# Antibody variants against UPF0102 protein PEDI_26460

The target is UPF0102 protein PEDI_26460 from Persicobacter: MATNFNSKNKQFGQLGEAIAKEHLQKLGYKILDANFRYRRGEVDLICQDGTFMVFVEVKTRYNAAYGYPEQALGRKQFRQIQAVAAHYLQVKRWKGPIRFDVVAVLFYPRQEIRVFKDFFL

The starting antibody Fv, with heavy and light chains each numbered sequentially: VH: QVQLVESGGGVVQPGRSLRLSCAASGFIGIFARYHWVRQAPGKGLEWVALIKVPNGRQYYADSVKGRFTISRDNSKNTVYLQVNTLRAEDTALYYCARFELEYIGDEELEADYWGQGTLVTVSS VL: QSVLTQPPSVSAAPGQMVTISCSGSSSNLALDDVSWYQHLPGTAPKLLIYDNNQRYSGIPDRFSGSKSGTSVTLGITGLQTGDEADYYCGTRDYRLRRYVFGGGTKLTVL

Co-folded model of the target and the binder:
Amino acid sequence: MATNFNSKNKQFGQLGEAIAKEHLQKLGYKILDANFRYRRGEVDLICQDGTFMVFVEVKTRYNAAYGYPEQALGRKQFRQIQAVAAHYLQVKRWKGPIRFDVVAVLFYPRQEIRVFKDFFL
Amino acid sequence: QVQLVESGGGVVQPGRSLRLSCAASGFIGIFARYHWVRQAPGKGLEWVALIKVPNGRQYYADSVKGRFTISRDNSKNTVYLQVNTLRAEDTALYYCARFELEYIGDEELEADYWGQGTLVTVSS
Amino acid sequence: QSVLTQPPSVSAAPGQMVTISCSGSSSNLALDDVSWYQHLPGTAPKLLIYDNNQRYSGIPDRFSGSKSGTSVTLGITGLQTGDEADYYCGTRDYRLRRYVFGGGTKLTVL
């Protein structure tokens, strides 16, 4: 087989993250870090939007057959993002406001990008 | 030790306003959330509003949206609930609380801190 | 109608076991974890269980929690008269963009 499910999902995920990064830059976000890892967790993008340090999770789907990408997010993903964010804030000694955003990227039938500011309560 | 103390309740007529205060002391974890939760006589707990410490973002129950405002004065470590256009159904014991996941450094902390409550009675 | 549905009351004798149910939806318990609170008259609410089945500090192991899909359960074994209280489930709702409590369940120990 030329590709498997993991390779195809990885390709879409990487493309989705690149699309999200470019889209956020057009919205005025400054990219501080990408794919920042701590222990077993990772944050896709770490940005500044005005006075906010923003931790971004990018969710990508080829199409909406199994629902929109952000509908798969819940407590487990948020807990992982929070753990990495807590470490990042400590390392950078950041004292300002912070936010958690989600960027959903859908490719079919046409490219659609949705930004959910402060997605996790 | 963490302590939350509410004040500002009282007996008021419909349509009037009150400002509830929650004086907070002790440590505060990363990603802390202050909540207001109320209990009307003979009823269950009703979540009212929250404010996030890290970003000041505010969320409200539909029953109070547009009438109530939650805010925080970082310098005084005090959380407020401005309760405007009070109705009879707003009569309740109002709790200030800090709960849900926080962090101390890299370590998780499940918060569960509540005040004693302050009573608001809306009566004509 | 409460977003999270609980029975209004349950009862059992001392030493027995009781379960308290809580039912949610695709916008809350399908996506997030439940917490359980005990509310004794004249006191503030007290966290018993978080993350569906994790006991809070100081909570005895006769309190337990479980979750299956959008249905969650608080179990209390070895009932004591001091367990007589109101019990609430709580979680986040992602459609309503707020925290929600169940309607509450009054436990009577007879």

Every structure and binding effect described here is computed, not measured.

## Heavy R57S and heavy L109S

Q: Do these swaps impair binding to the target?

A: No, predicted binding improves, and this variant becomes the running best. In CDR-H2, Arg57 only rests against target Asp118, whereas the compact Ser57 hydrogen-bonds to it. Position 109 in CDR-H3 makes no lasting contact with either side chain. The new bond may help, but the two swaps cannot be separated.

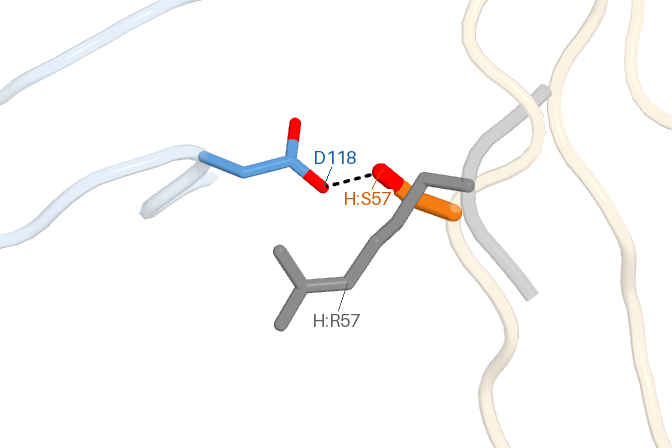
Heavy R57S beside target Asp118, with the old side chain gray, the new one orange and target residues blue. The close-ups each come from a single predicted structure, whose polar contacts are dashed; only those that persist from model to model count as bonds in the text.

## Heavy F31V and light D51R

Q: Is this pair deleterious to binding?

A: Yes, it is predicted to be severely deleterious. Phe31 in CDR-H1 lies against target Gln82, Ala85, Ala86, Leu89, Ile98 and Phe100, a largely nonpolar patch that the smaller valine scarcely reaches. In CDR-L2, Arg51 gives up aspartate's salt bridges to target Arg75 and Arg79 and puts a like charge near Arg79. Either swap could contribute.

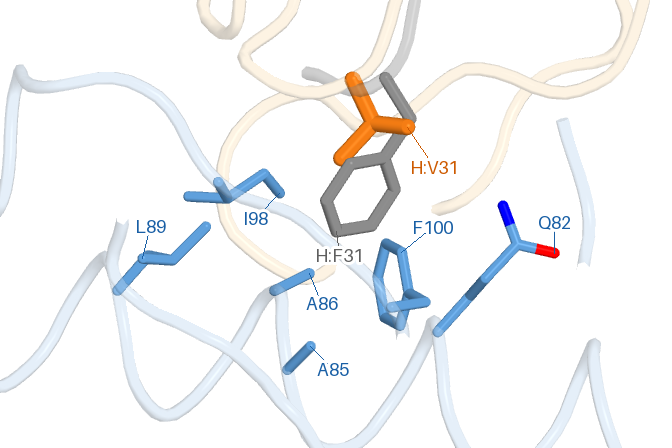
Heavy F31V with target Gln82, Ala85, Ala86, Leu89, Ile98 and Phe100.

## Heavy S57A and heavy Y103K

Q: True or false: this variant would outperform the running best.

A: False, it is expected to underperform badly. Ala57 cannot keep serine's hydrogen bond to target Asp118. In CDR-H3, Tyr103 lies along target Gln82, Ala83 and Ala86 and bonds to the Ala83 backbone; lysine retains only packing against the alanines. Heavy Glu108 also loses its salt bridge to target Arg79.

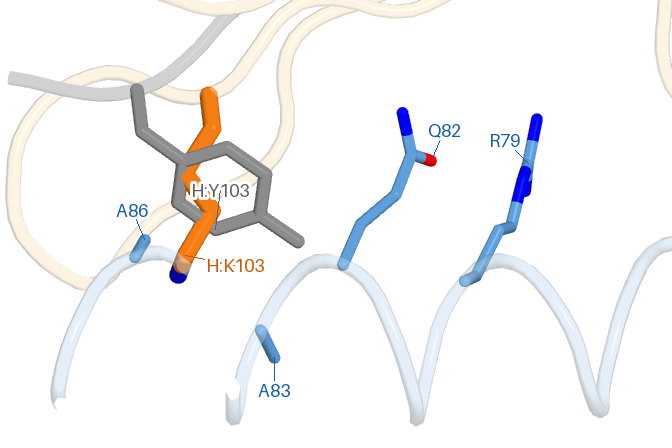
Heavy Y103K with target Arg79, Gln82, Ala83 and Ala86.

## Heavy Y103I and light R92A

Q: Is this variant predicted to bind more strongly?

A: No, it appears to bind more weakly. Ile103 still meets target Gln82 and Ala86 but loses Ala83, hydrogen bond included. In CDR-L3, Ala92 touches target Leu121 without arginine's bond to its backbone. Both swaps remove a polar link, which may explain the decline.

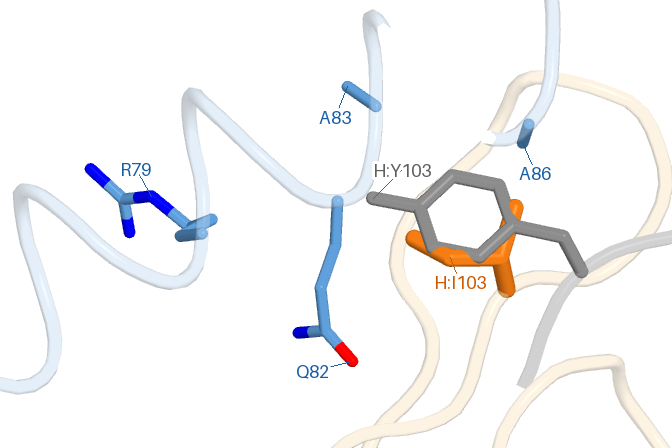
Heavy Y103I with target Arg79, Gln82, Ala83 and Ala86.

## Heavy N55R, heavy Y103L and light Y94E

Q: Do these swaps compromise binding relative to the running best?

A: Yes, the prediction is weaker binding. Asn55 in CDR-H2 hydrogen-bonds to target Asp118 and the Ile98 backbone, while the longer arginine merely leans on Pro97. Leu103 keeps only target Gln82. In CDR-L3, Glu94 trades tyrosine's contact with target Gly74 for Phe120 and Leu121, including a bond to the Leu121 backbone, but this seemingly cannot offset the losses.

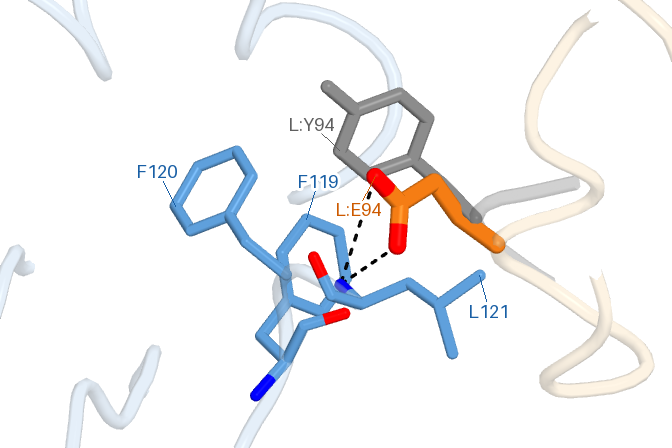
Light Y94E with target Phe119, Phe120 and Leu121, the old binder overlaid on the new pose.

## Heavy Y103I and heavy I104S

Q: Do these swaps impair binding?

A: Yes, modelled binding is greatly impaired. Ile103 now touches only target Gln82, and nearby heavy Asp106 loses target His87 and Gln90. Position 104 has no stable contact before or after, so any effect there is probably indirect, perhaps through the shape of CDR-H3.

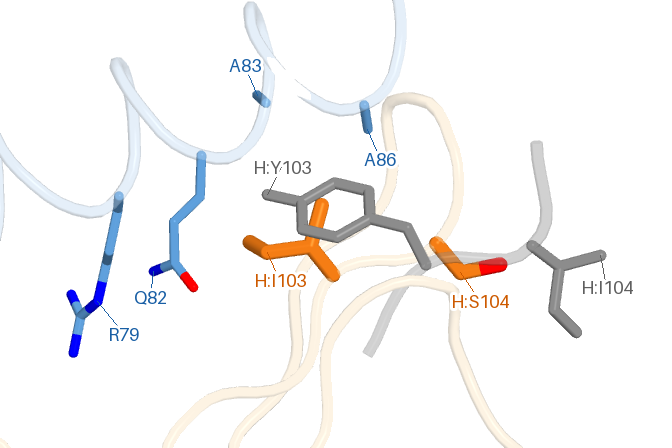
Heavy Y103I and I104S with target Arg79, Gln82, Ala83 and Ala86.

## Heavy F31V and heavy G105Y

Q: Is this combination deleterious to binding?

A: Yes, the computed penalty is large. Val31 again vacates the nonpolar patch, only grazing target Gln82. Tyr105 in CDR-H3 adds bulk yet, like glycine, just brushes target Ala86 and Gln90. Two steep declines share F31V, suggesting that the ring matters, although the swap never appears alone.

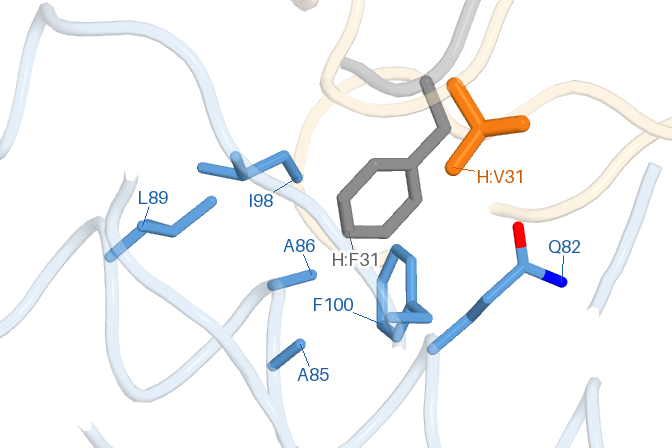
Heavy F31V with target Gln82, Ala85, Ala86, Leu89, Ile98 and Phe100.

## Heavy R33H and light Y94N

Q: True or false: this variant would outperform the running best.

A: True, it is predicted to do so, and both swaps carry forward. Asn94 leaves target Gly74 and hydrogen-bonds to the backbones of Phe119 and Leu121, a role that suits a small amide. His33 in CDR-H1 loses arginine's packing and backbone bond at target Leu121, while heavy Pro54 gains a backbone-to-backbone bond with target Ile98. The new bonds plausibly outweigh the losses.

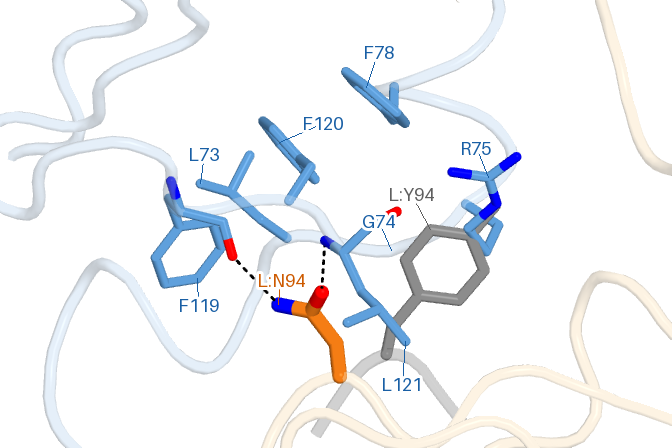
Light Y94N with target Leu73, Gly74, Arg75, Phe78 and Phe119 to Leu121.

## Heavy L50I and light D51K

Q: Is this variant predicted to bind more strongly?

A: No, it appears comparable, so the running best stands. Ile50 in CDR-H2 meets target Leu121 as leucine does. Lys51 replaces a salt bridge to target Arg79 with a like-charge approach, while heavy Glu107 gains a bridge to target Arg39. That may compensate, and the tie hints that F31V drove the earlier decline alongside D51R.

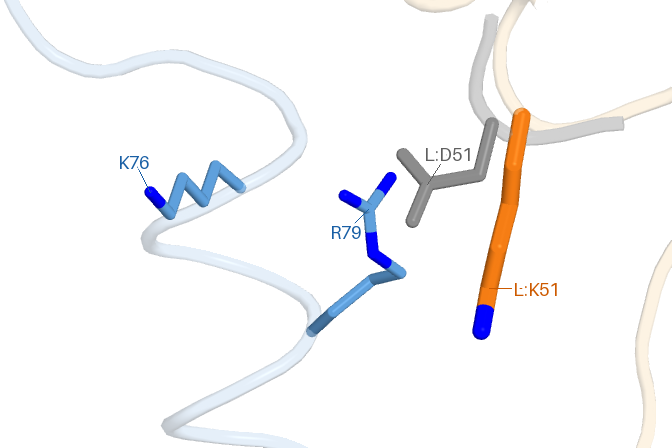
Light D51K with target Lys76 and Arg79.

## Heavy D106S and light R92Y

Q: Do these swaps compromise binding relative to the running best?

A: No, the variant matches it in predicted binding and is set aside. Position 106 in CDR-H3 exchanges hydrogen bonds to target Tyr38 and His87 for bonds to Gln90. Tyr92 still packs against target Arg75 and Leu121, shedding both a like charge near the former and a bond to the latter's backbone. The trades seem to balance.

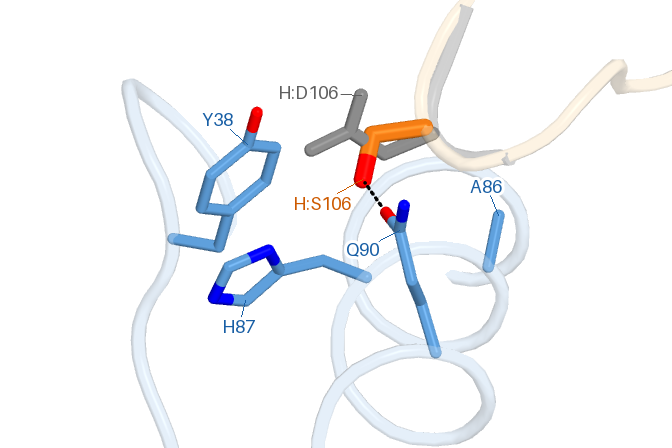
Heavy D106S with target Tyr38, Ala86, His87 and Gln90.

## Heavy H33R and heavy P54G

Q: Do these swaps impair binding?

A: No, predicted binding is left intact, and the running best is unchanged. Arg33 recovers its packing and backbone bond at target Leu121. Gly54 in CDR-H2 keeps the backbone bond to target Ile98 but lacks proline's ring to pack against it. Gain and loss may cancel.

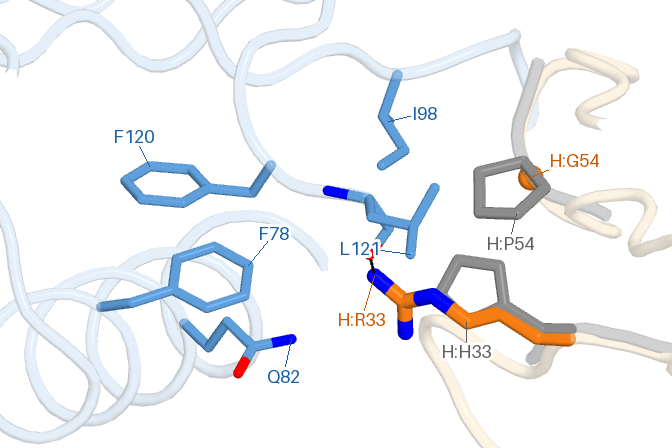
Heavy P54G and H33R with target Phe78, Gln82, Ile98, Phe120 and Leu121.

## Heavy P54Y, heavy Y59I and light R98L

Q: Is this trio deleterious to binding?

A: No, it is predicted to be advantageous and becomes the running best. Tyr54 keeps the backbone bond and packing at target Ile98 and extends to Phe100, a plausible gain on nonpolar surface. Ile59 in CDR-H2 stays on target Leu121 but drops tyrosine's bond to Asp118. Light position 98 in CDR-L3 only skims target Leu121 either way. Elsewhere, heavy His33 settles against target Phe78 and Leu121, and heavy Tyr103 leaves target Gln82. No single swap can claim the improvement.

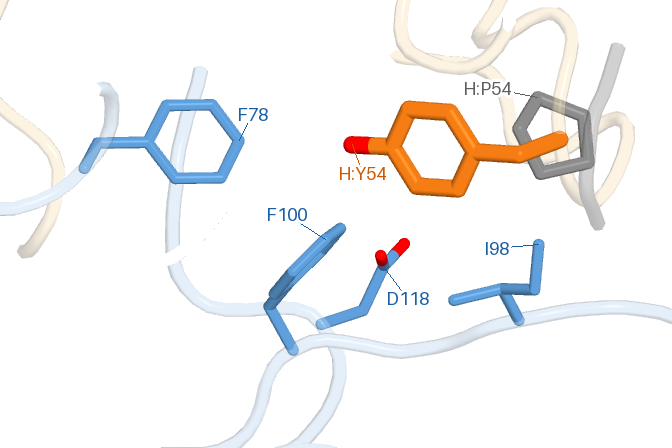
Heavy P54Y with target Phe78, Ile98, Phe100 and Asp118.

## Light L98F and light Y99F

Q: True or false: this variant would outperform the running best.

A: False, the two are expected to tie, and neither swap is kept. In CDR-L3, Phe98 stays at the fringe of target Leu121. Phe99 moves in against that leucine, but light Arg97 loses its contact there, apparently leaving little net change.

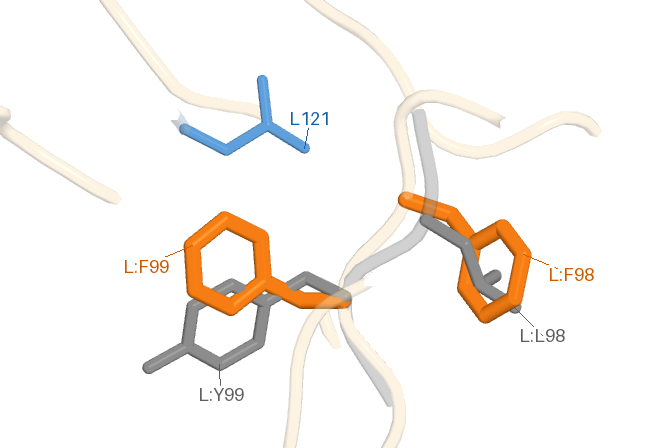
Light Y99F and L98F beside target Leu121.

## Heavy S57I, heavy Y103E and heavy S109A

Q: Is this variant predicted to bind more strongly?

A: No, it appears comparable, and the running best stays. Ile57 packs against target Asp118 without serine's hydrogen bond, while light Arg97 gains a salt bridge to that aspartate. Position 109 hardly meets target Arg79 either way. Glu103 only grazes target Ala83, but that is the sole contact Tyr103 still makes, which may explain why its replacement is tolerated here.

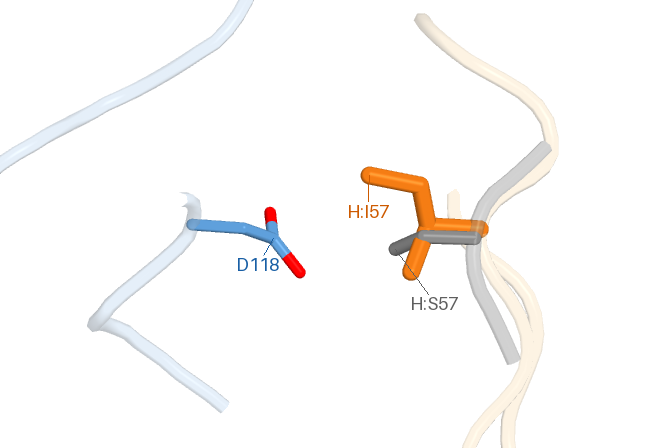
Heavy S57I beside target Asp118.

## The overall best design

The best design carries heavy R33H, P54Y, R57S, Y59I and L109S with light Y94N and R98L. It is predicted to bind far better than the start, with a confidently modelled interface.

Its sequence: VH: QVQLVESGGGVVQPGRSLRLSCAASGFIGIFAHYHWVRQAPGKGLEWVALIKVYNGSQIYADSVKGRFTISRDNSKNTVYLQVNTLRAEDTALYYCARFELEYIGDEESEADYWGQGTLVTVSS VL: QSVLTQPPSVSAAPGQMVTISCSGSSSNLALDDVSWYQHLPGTAPKLLIYDNNQRYSGIPDRFSGSKSGTSVTLGITGLQTGDEADYYCGTRDNRLRLYVFGGGTKLTVL

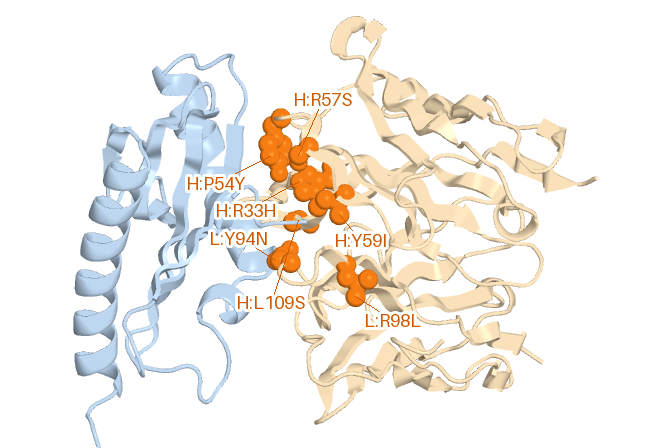
The final complex, with the target pale blue, the binder pale orange and side chains that differ from the start as orange spheres.

## What this target wants from a binder

The predictions favor aromatic rings at heavy 31 and 54, covering the patch around target Ile98 and Phe100. They also favor hydrogen-bonding groups along the target's tail, Asp118 to Leu121: heavy Lys52 and Asn55, and light Asn94 and Arg97. Heavy 50 and 59 supply nonpolar packing against target Leu121, while heavy 57 accepts serine or, in the later setting, isoleucine.

Acidic heavy Glu110 and light Asp51 complement target Arg75 and Arg79, although one charge reversal at light 51 is tolerated. Heavy 106 and light 98 also allow alternatives.

The predictions argue against shrinking heavy Phe31, lengthening heavy Asn55 to arginine, or replacing heavy Tyr103 while it lies broadly along the target helix. Each warning rests on combined swaps, so it remains an inference.